Researcher: The target is a flavodoxin-like domain-containing protein: MAVILVFSSPGETLLRGRPVPVMVGNTQRVATLIGQRLHLKPQAIVPQVPYPRTYAALLTRARQEQADQALPALEPLAPALLADPVWFLGYPVWFGDLPRPVVSLLHQAHPKVVLPFATHEGSGFGQSLTTLHQRVPTAQIYPGLPIRGSRVDRAACAVDHWLQQYSTSSLIKKEID

The starting minibinder is: MSEKEIKRELIKKLEKLKEEVEELGKENGLEEEAEDIADDIEQYIHYLYFEIGEPQKTKKDEI

Predicted structure:
């Protein structure tokens, strides 16, 4: 009785000083680990206009979206998914905050419980939890799981430990009431 | 001391420990191991900030 919603935009990563495309972004990899343990298929948050695949073009667009406080249009998600009261909400931390597509999602629906998970390169959640609280002030937002992107291969144990703290039945009982 | 004040003191101690771990790793060519330990310490710092309701200032990643 929960949904996993993830924004992940794989860009180029450096390999021996050269950008290399990735097939699967770090945040999506964490979402997959969560979904395997909860027997849930992660649902992607997909901007209608795809982000560029080169690092420089991605950074340029993401910076402009942040400066403009943009709300990029999203591909539609099934209403039943958005109506789920318990969201595992995944995103990379961009500019110390939520990526703009995630903010767009929060304009469409308000869950009762948010369990955030984020990938970062040193910022942790930054101010993204503050922004999340501002956007869904009636939701209970849990501390969440921050995972450094360069360490995602160590994420399985961290995910296991994190999920043990928030058993699905306890979350449902506590937060639906 | 209140529980909130105690948690602030724990944060200060953990922040200092994290810095010392990172410096020791850097000085001895064990940056990867030290970073793993520092990330664990940072997770406890994060939970403590969350419990006391205060924003944590961290470095800002671009993307």
């Amino acid at each position: 009785m929960a949904v996993i919603l993830v924004f992940s935009s794989p860009g180029e990563t450096l390999l021996r000083g050269r950008p290399v495309p990735v097939m699967v972004g770090n945040t999506q990899r964490v979402a997959t680990l969560i979904g395997q343990r909860l027997h849930l298929k992660p649902q992607a948050i997909v901007p209608q206009v795809p982000y560029p695949r080169t690092y420089a073009a991605l950074l340029t667009r993401a910076r402009q979206e942040q400066a403009d406080q943009a709300l990029p249009a999203l591909e539609p998600l099934a209403p039943a998914l958005l109506a789920d009261p318990v969201w595992f909400l995944g995103y990379p931390v961009w500019f110390g905050d939520l990526p703009r597509p995630v903010v767009s999602l929060l304009h469409q629906a308000h869950p009762k419980v948010v369990l955030p998970f984020a990938t970062h390169e040193g910022s942790g959640f930054g101010q993204s939890l503050t922004t999340l609280h501002q956007r869904v002030p009636t939701a209970q937002i849990y501390p969440g799981l921050p995972i450094r992107g360069s360490r995602v291969d160590r994420a399985a144990c961290a995910v296991d430990h994190w999920l043990q703290q928030y058993s699905t039945s306890s979350l449902i009982k506590k937060e639906i009431d | 001391m209140s529980e909130k004040e105690i948690k602030r003191e724990l944060i200060k101690k953990l922040e200092k420990l994290k810095e010392e771990v990172e410096e020791l790793g850097k000085e001895n060519g064990l940056e990867e191991e030290a970073e793993d330990i520092a990330d664990d310490i940072e997770q406890y710092i994060h939970y403590l900030y969350f419990e006391i309701g205060e924003p944590q200032k961290t470095k800002k990643d671009e993307i």

Modeller: All structures and binding effects here are computed, not measured, and may be mistaken.

Researcher: The first trial is D to S at binder position 61. This loop aspartate hydrogen-bonds to the target's E121, G122 and S123, and its backbone pairs with that of F95. Is the binder stronger, weaker or unchanged?

Modeller: Weaker, as predicted, so the starting design remains the parent, the one we build on. No reliable bound arrangement emerges. Serine may be too short to sustain the aspartate's hydrogen bonds.

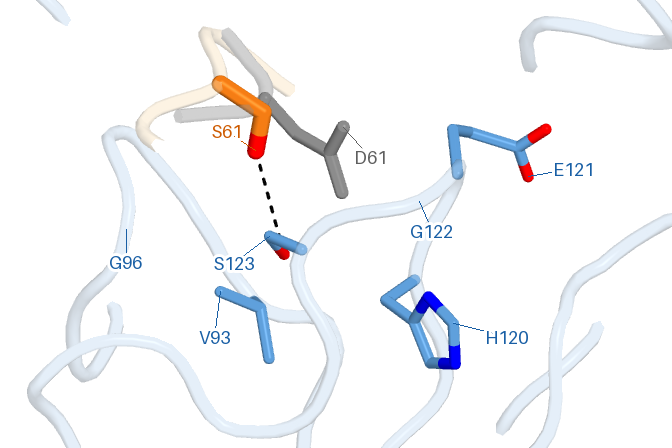
D to S at position 61, with the old side chain gray, the new one orange, and target residues including E121, G122 and S123 blue. Dashes in these pictures mark polar contacts in a single prediction; the description keeps to bonds found in a majority of the models.

Researcher: Binder loop residue K60 only grazes the target's F95, G96 and S123. Could K to F at position 60 boost affinity?

Modeller: No, it is predicted to reduce binding. The binder's placement becomes uncertain, and lysine's faint contacts don't explain why.

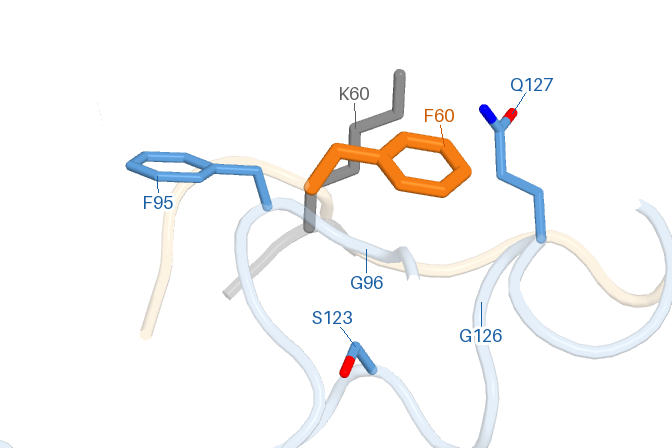
K to F at position 60, near target F95, G96 and S123.

Researcher: In the binder's second helix, D39 forms a salt bridge with target R148. Suppose we have D to S at position 39. Is the binder poorer?

Modeller: No, it is modelled as about equal, so the parent stays. Serine touches and hydrogen-bonds to target R151, while binder E42 takes over the bridge to R148. That may compensate, even though binder T58 and D61 lose some hydrogen bonds.

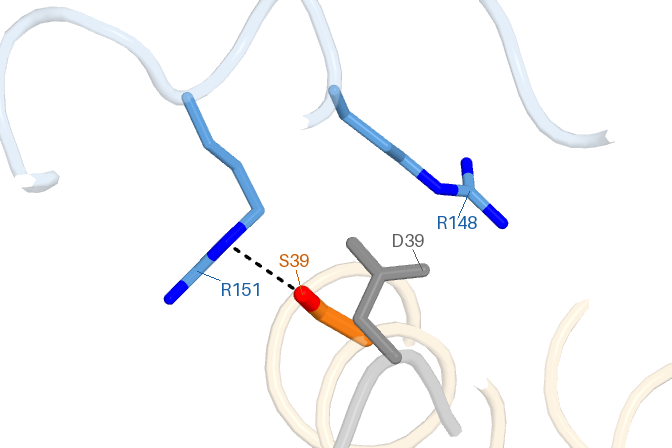
D to S at position 39, with target R148 and R151.

Researcher: Take D to Y at position 40 with Y to W at position 47. On that helix, D40 has no steady partner and Y47 rests against target P143. Beneficial, detrimental or neutral?

Modeller: Neutral in the prediction, and neither is kept. W47 hydrogen-bonds to the target's G144 backbone and meets H161 and Q165, while Y40 skims target C157 and A158. Losses elsewhere, including binder D39's salt bridge, may cancel the gains.

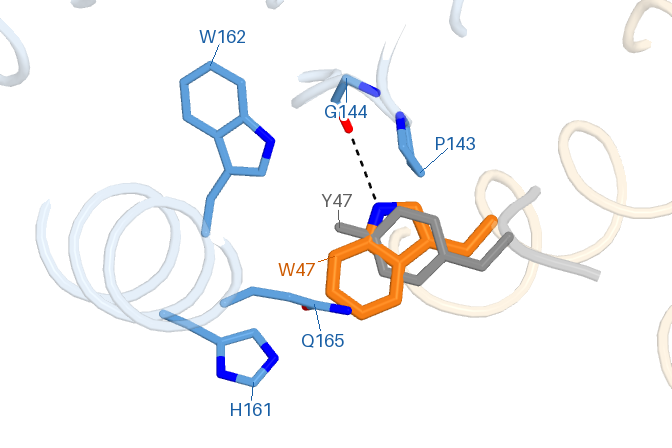
Y to W at position 47, with target P143, G144, H161 and Q165.

Researcher: Binder H46 lies against the target's F125 and P146 and hydrogen-bonds to its P143 backbone. Is H to I at position 46 an improvement over the parent?

Modeller: No, it is a predicted step backward, with no dependable docking. Isoleucine has neither a flat ring nor a side-chain hydrogen-bond donor, and either could matter here.

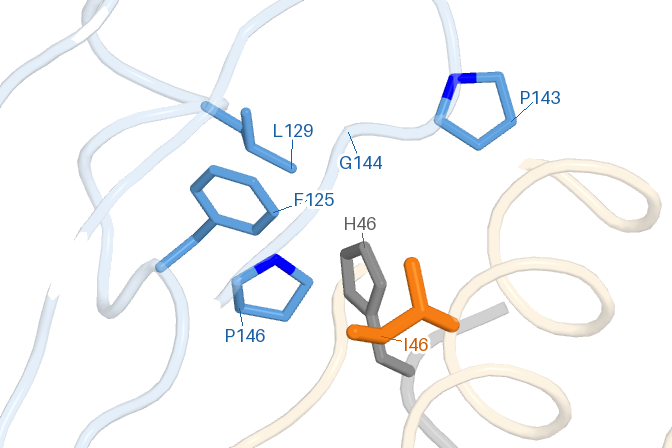
H to I at position 46, with target F125, P143 and P146.

Researcher: Further along the helix, F50 nestles against target L129, Y142 and P143. Does F to M at position 50 make binding stronger, weaker or no different?

Modeller: Weaker, by the computation, and the complex is poorly defined. Methionine is hydrophobic but flexible, so this patch may need the shape of a rigid ring.

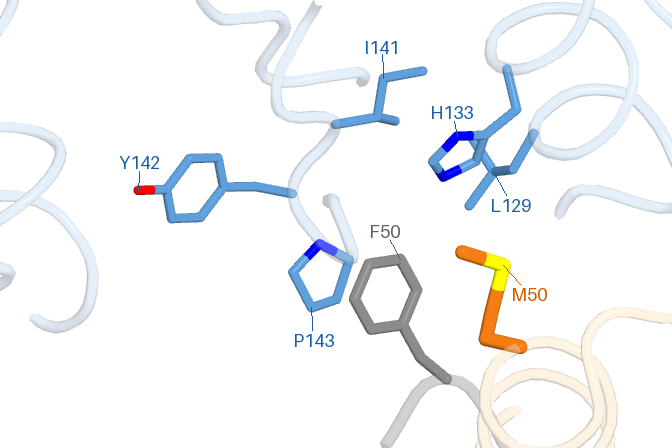
F to M at position 50, with target L129, Y142 and P143.

Researcher: Could F to A at position 50, facing that same patch, boost binding?

Modeller: No, predicted binding falls sharply, with no trustworthy placement. A methyl group probably leaves bare most of the surface that phenylalanine covers.

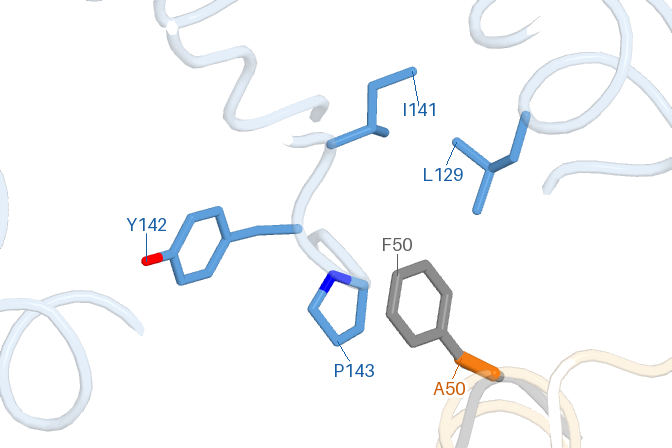
F to A at position 50, laid onto the parent's pose beside target L129, Y142 and P143.

Researcher: Suppose we combine H to Y at position 46 with D to I at position 61. The old residues engage target F125, P143 and P146, and target F95 and E121 to S123, respectively. Is that a poorer binder?

Modeller: Yes, it is expected to be poorer, and its position on the target is unresolved. Isoleucine cannot make aspartate's side-chain hydrogen bonds, and tyrosine may crowd its site, but the two effects can't be separated.

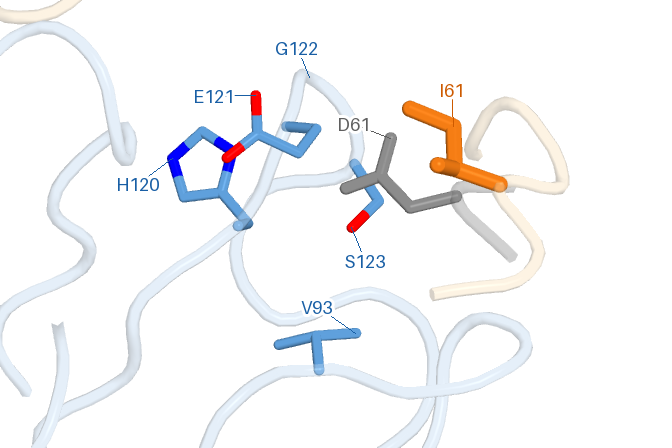
D to I at position 61, with target E121, G122 and S123.

Researcher: How would you label D to W at position 40, where the aspartate has no lasting target contact: beneficial, detrimental or neutral?

Modeller: Beneficial, in the prediction, and this becomes the parent. Tryptophan settles against H161 on a target helix, plausibly burying surface that aspartate cannot reach. Binder E42 also replaces D39 as the salt-bridge partner of target R148.

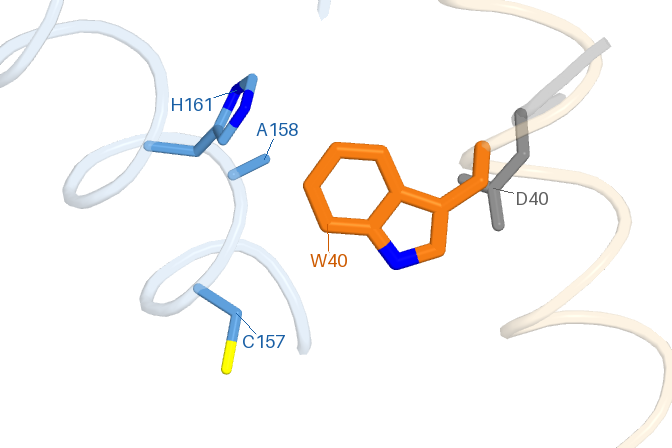
D to W at position 40, with target C157, A158 and H161.

Researcher: Is F to H at position 50, replacing the ring against target L129, Y142 and P143, an improvement on this parent?

Modeller: No, it is modelled as a large step backward, without a settled binding mode. A ring alone seems insufficient, and histidine is probably too polar for this patch.

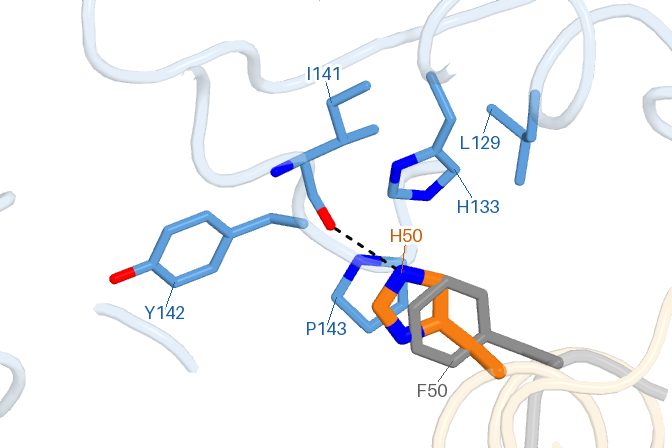
F to H at position 50, with target L129, Y142 and P143.

Researcher: Consider K to P at position 57 with T to S at position 58. In the binder's loop, K57 has no regular contact and T58 leans on target S123. Stronger, weaker or unchanged?

Modeller: Stronger, the prediction says, and both mutations join the parent. P57 just brushes target S123, and S58 lightly touches target G96, S123 and G126. Such contacts don't explain the gain. Proline might stiffen the loop in a useful shape, but neither mutation can be credited alone.

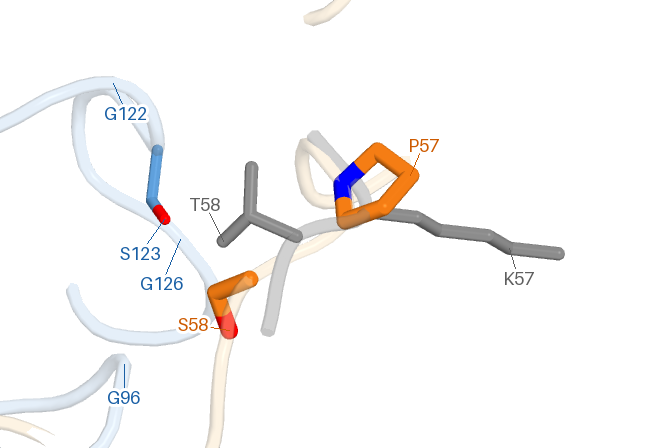
K to P at position 57 and T to S at position 58, with target G96, S123 and G126.

Researcher: In the same loop, P55 sits against target Q127. Could P to Y at position 55 raise affinity?

Modeller: No, computed binding is much worse, and no convincing complex emerges. Proline's constrained backbone may position the loop, or tyrosine may be too bulky here.

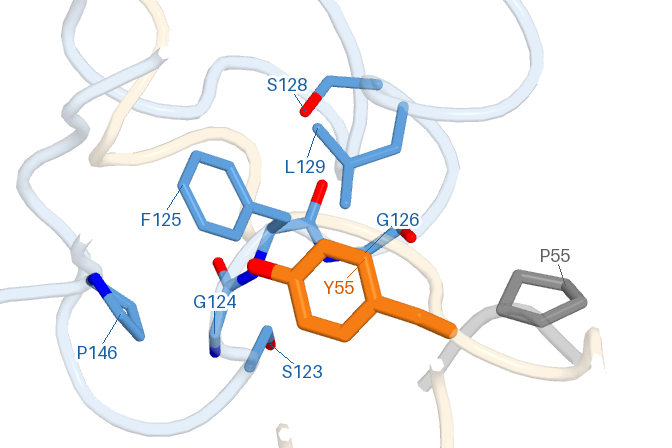
P to Y at position 55, laid onto the parent's pose near target F125, G126 and L129.

Researcher: Binder W40 now contacts target C157 and H161. With W to F at position 40, would the binder be poorer?

Modeller: Yes, predictions make it poorer, so tryptophan stays. Phenylalanine keeps H161 but loses C157, and binder Q43 loses its hold on target P146. The larger ring system probably spans this surface better.

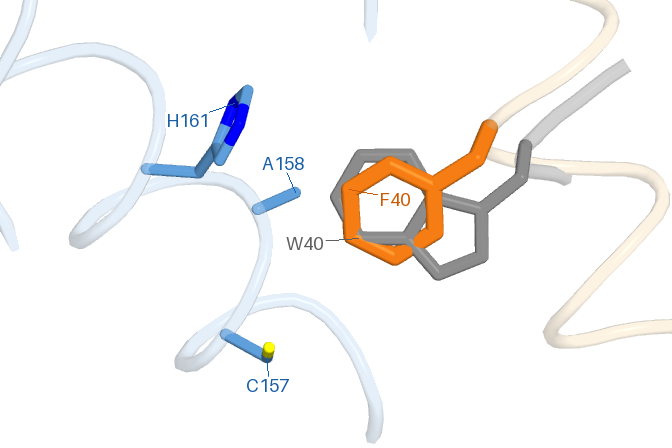
W to F at position 40, with target C157, A158 and H161.

Researcher: E35, in the binder's second helix, lies along target R151 and forms a salt bridge with it. Is E to V at position 35 beneficial, detrimental or neutral?

Modeller: Detrimental, as modelled. Valine still touches R151 but cannot pair with its charge, and binder E32 loses its bridge to that arginine too. This suggests that charge matters here beyond simple contact.

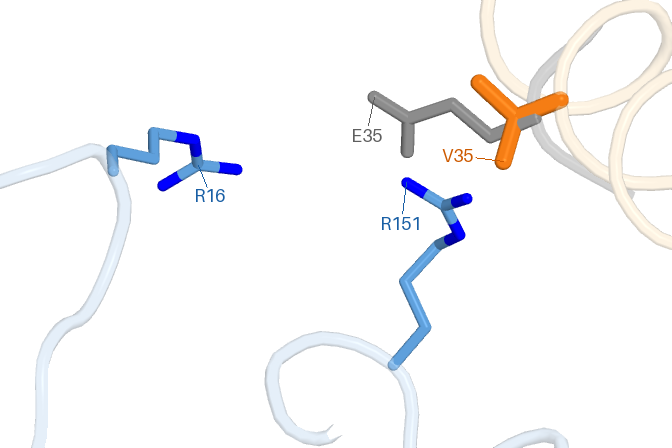
E to V at position 35, with target R16 and R151.

Researcher: Q43, on the same helix, touches target P146 and hydrogen-bonds to its backbone. Does Q to Y at position 43 improve on the parent?

Modeller: No, it is predicted to be on par and isn't kept. Tyrosine contacts target L145, P146 and H161, but the glutamine's hydrogen bond goes, as do binder H46's hydrogen bond and E32's salt bridge. The added packing may merely offset those losses.

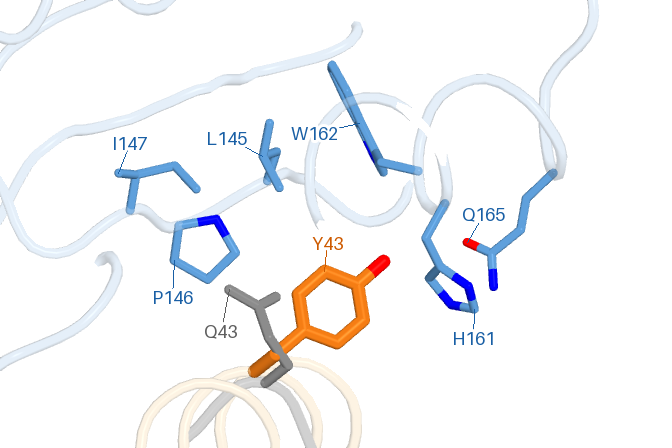
Q to Y at position 43, with target L145, P146 and H161.

Researcher: And Q to I at position 43, replacing that same partner of target P146: stronger, weaker or unchanged?

Modeller: Stronger in the prediction, and it is carried forward. Isoleucine rests against target L145. A compact hydrophobic side chain may suit that leucine without disturbing neighbouring contacts as tyrosine seems to.

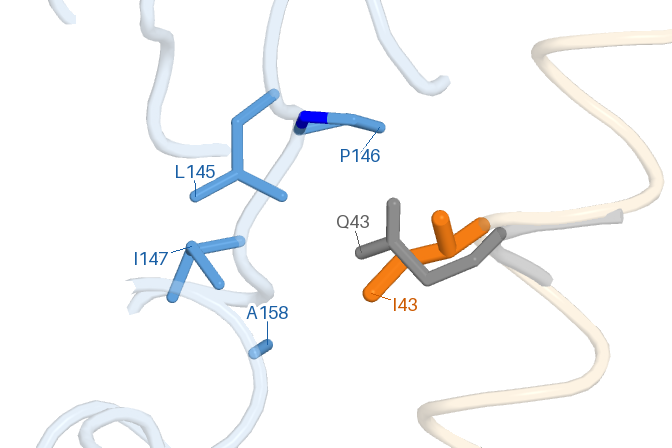
Q to I at position 43, with target L145 and P146.

Researcher: Which design is best overall?

Modeller: The one combining D to W at position 40, Q to I at position 43, K to P at position 57 and T to S at position 58. It is predicted to bind far better than the start, with a confidently modelled interface: MSEKEIKRELIKKLEKLKEEVEELGKENGLEEEAEDIADWIEIYIHYLYFEIGEPQPSKKDEI

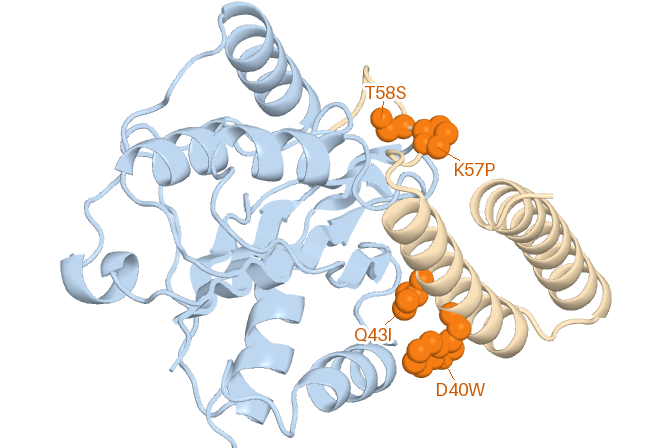
The final complex, with the target pale blue, the binder pale orange and side chains that differ from the start as orange spheres.

Researcher: What does this target want from a binder?

Modeller: The predictions favor a helix with well-fitted hydrophobic side chains: tryptophan at 40 against target C157, A158 and H161, isoleucine at 43 against target L145, and phenylalanine at 50 against target L129, Y142 and P143. Histidine at 46 adds packing and a hydrogen bond to the target's P143 backbone. Acidic binder residues 32, 35, 36, 39 and 42 pair with the target's arginines, although 39 tolerates serine.

In the binder's loop, the predictions favor P55, the P57 and S58 pair, K60 and D61, though D61's starting contacts aren't evident in the final complex. Binder I63 covers target Y55, L58, L59, W94 and F95, but no trial tests it.

They argue against a small, flexible or polar replacement at 50, isoleucine at 46, valine at 35, serine at 61, a smaller ring at 40, and bulky aromatics at 55 or 60.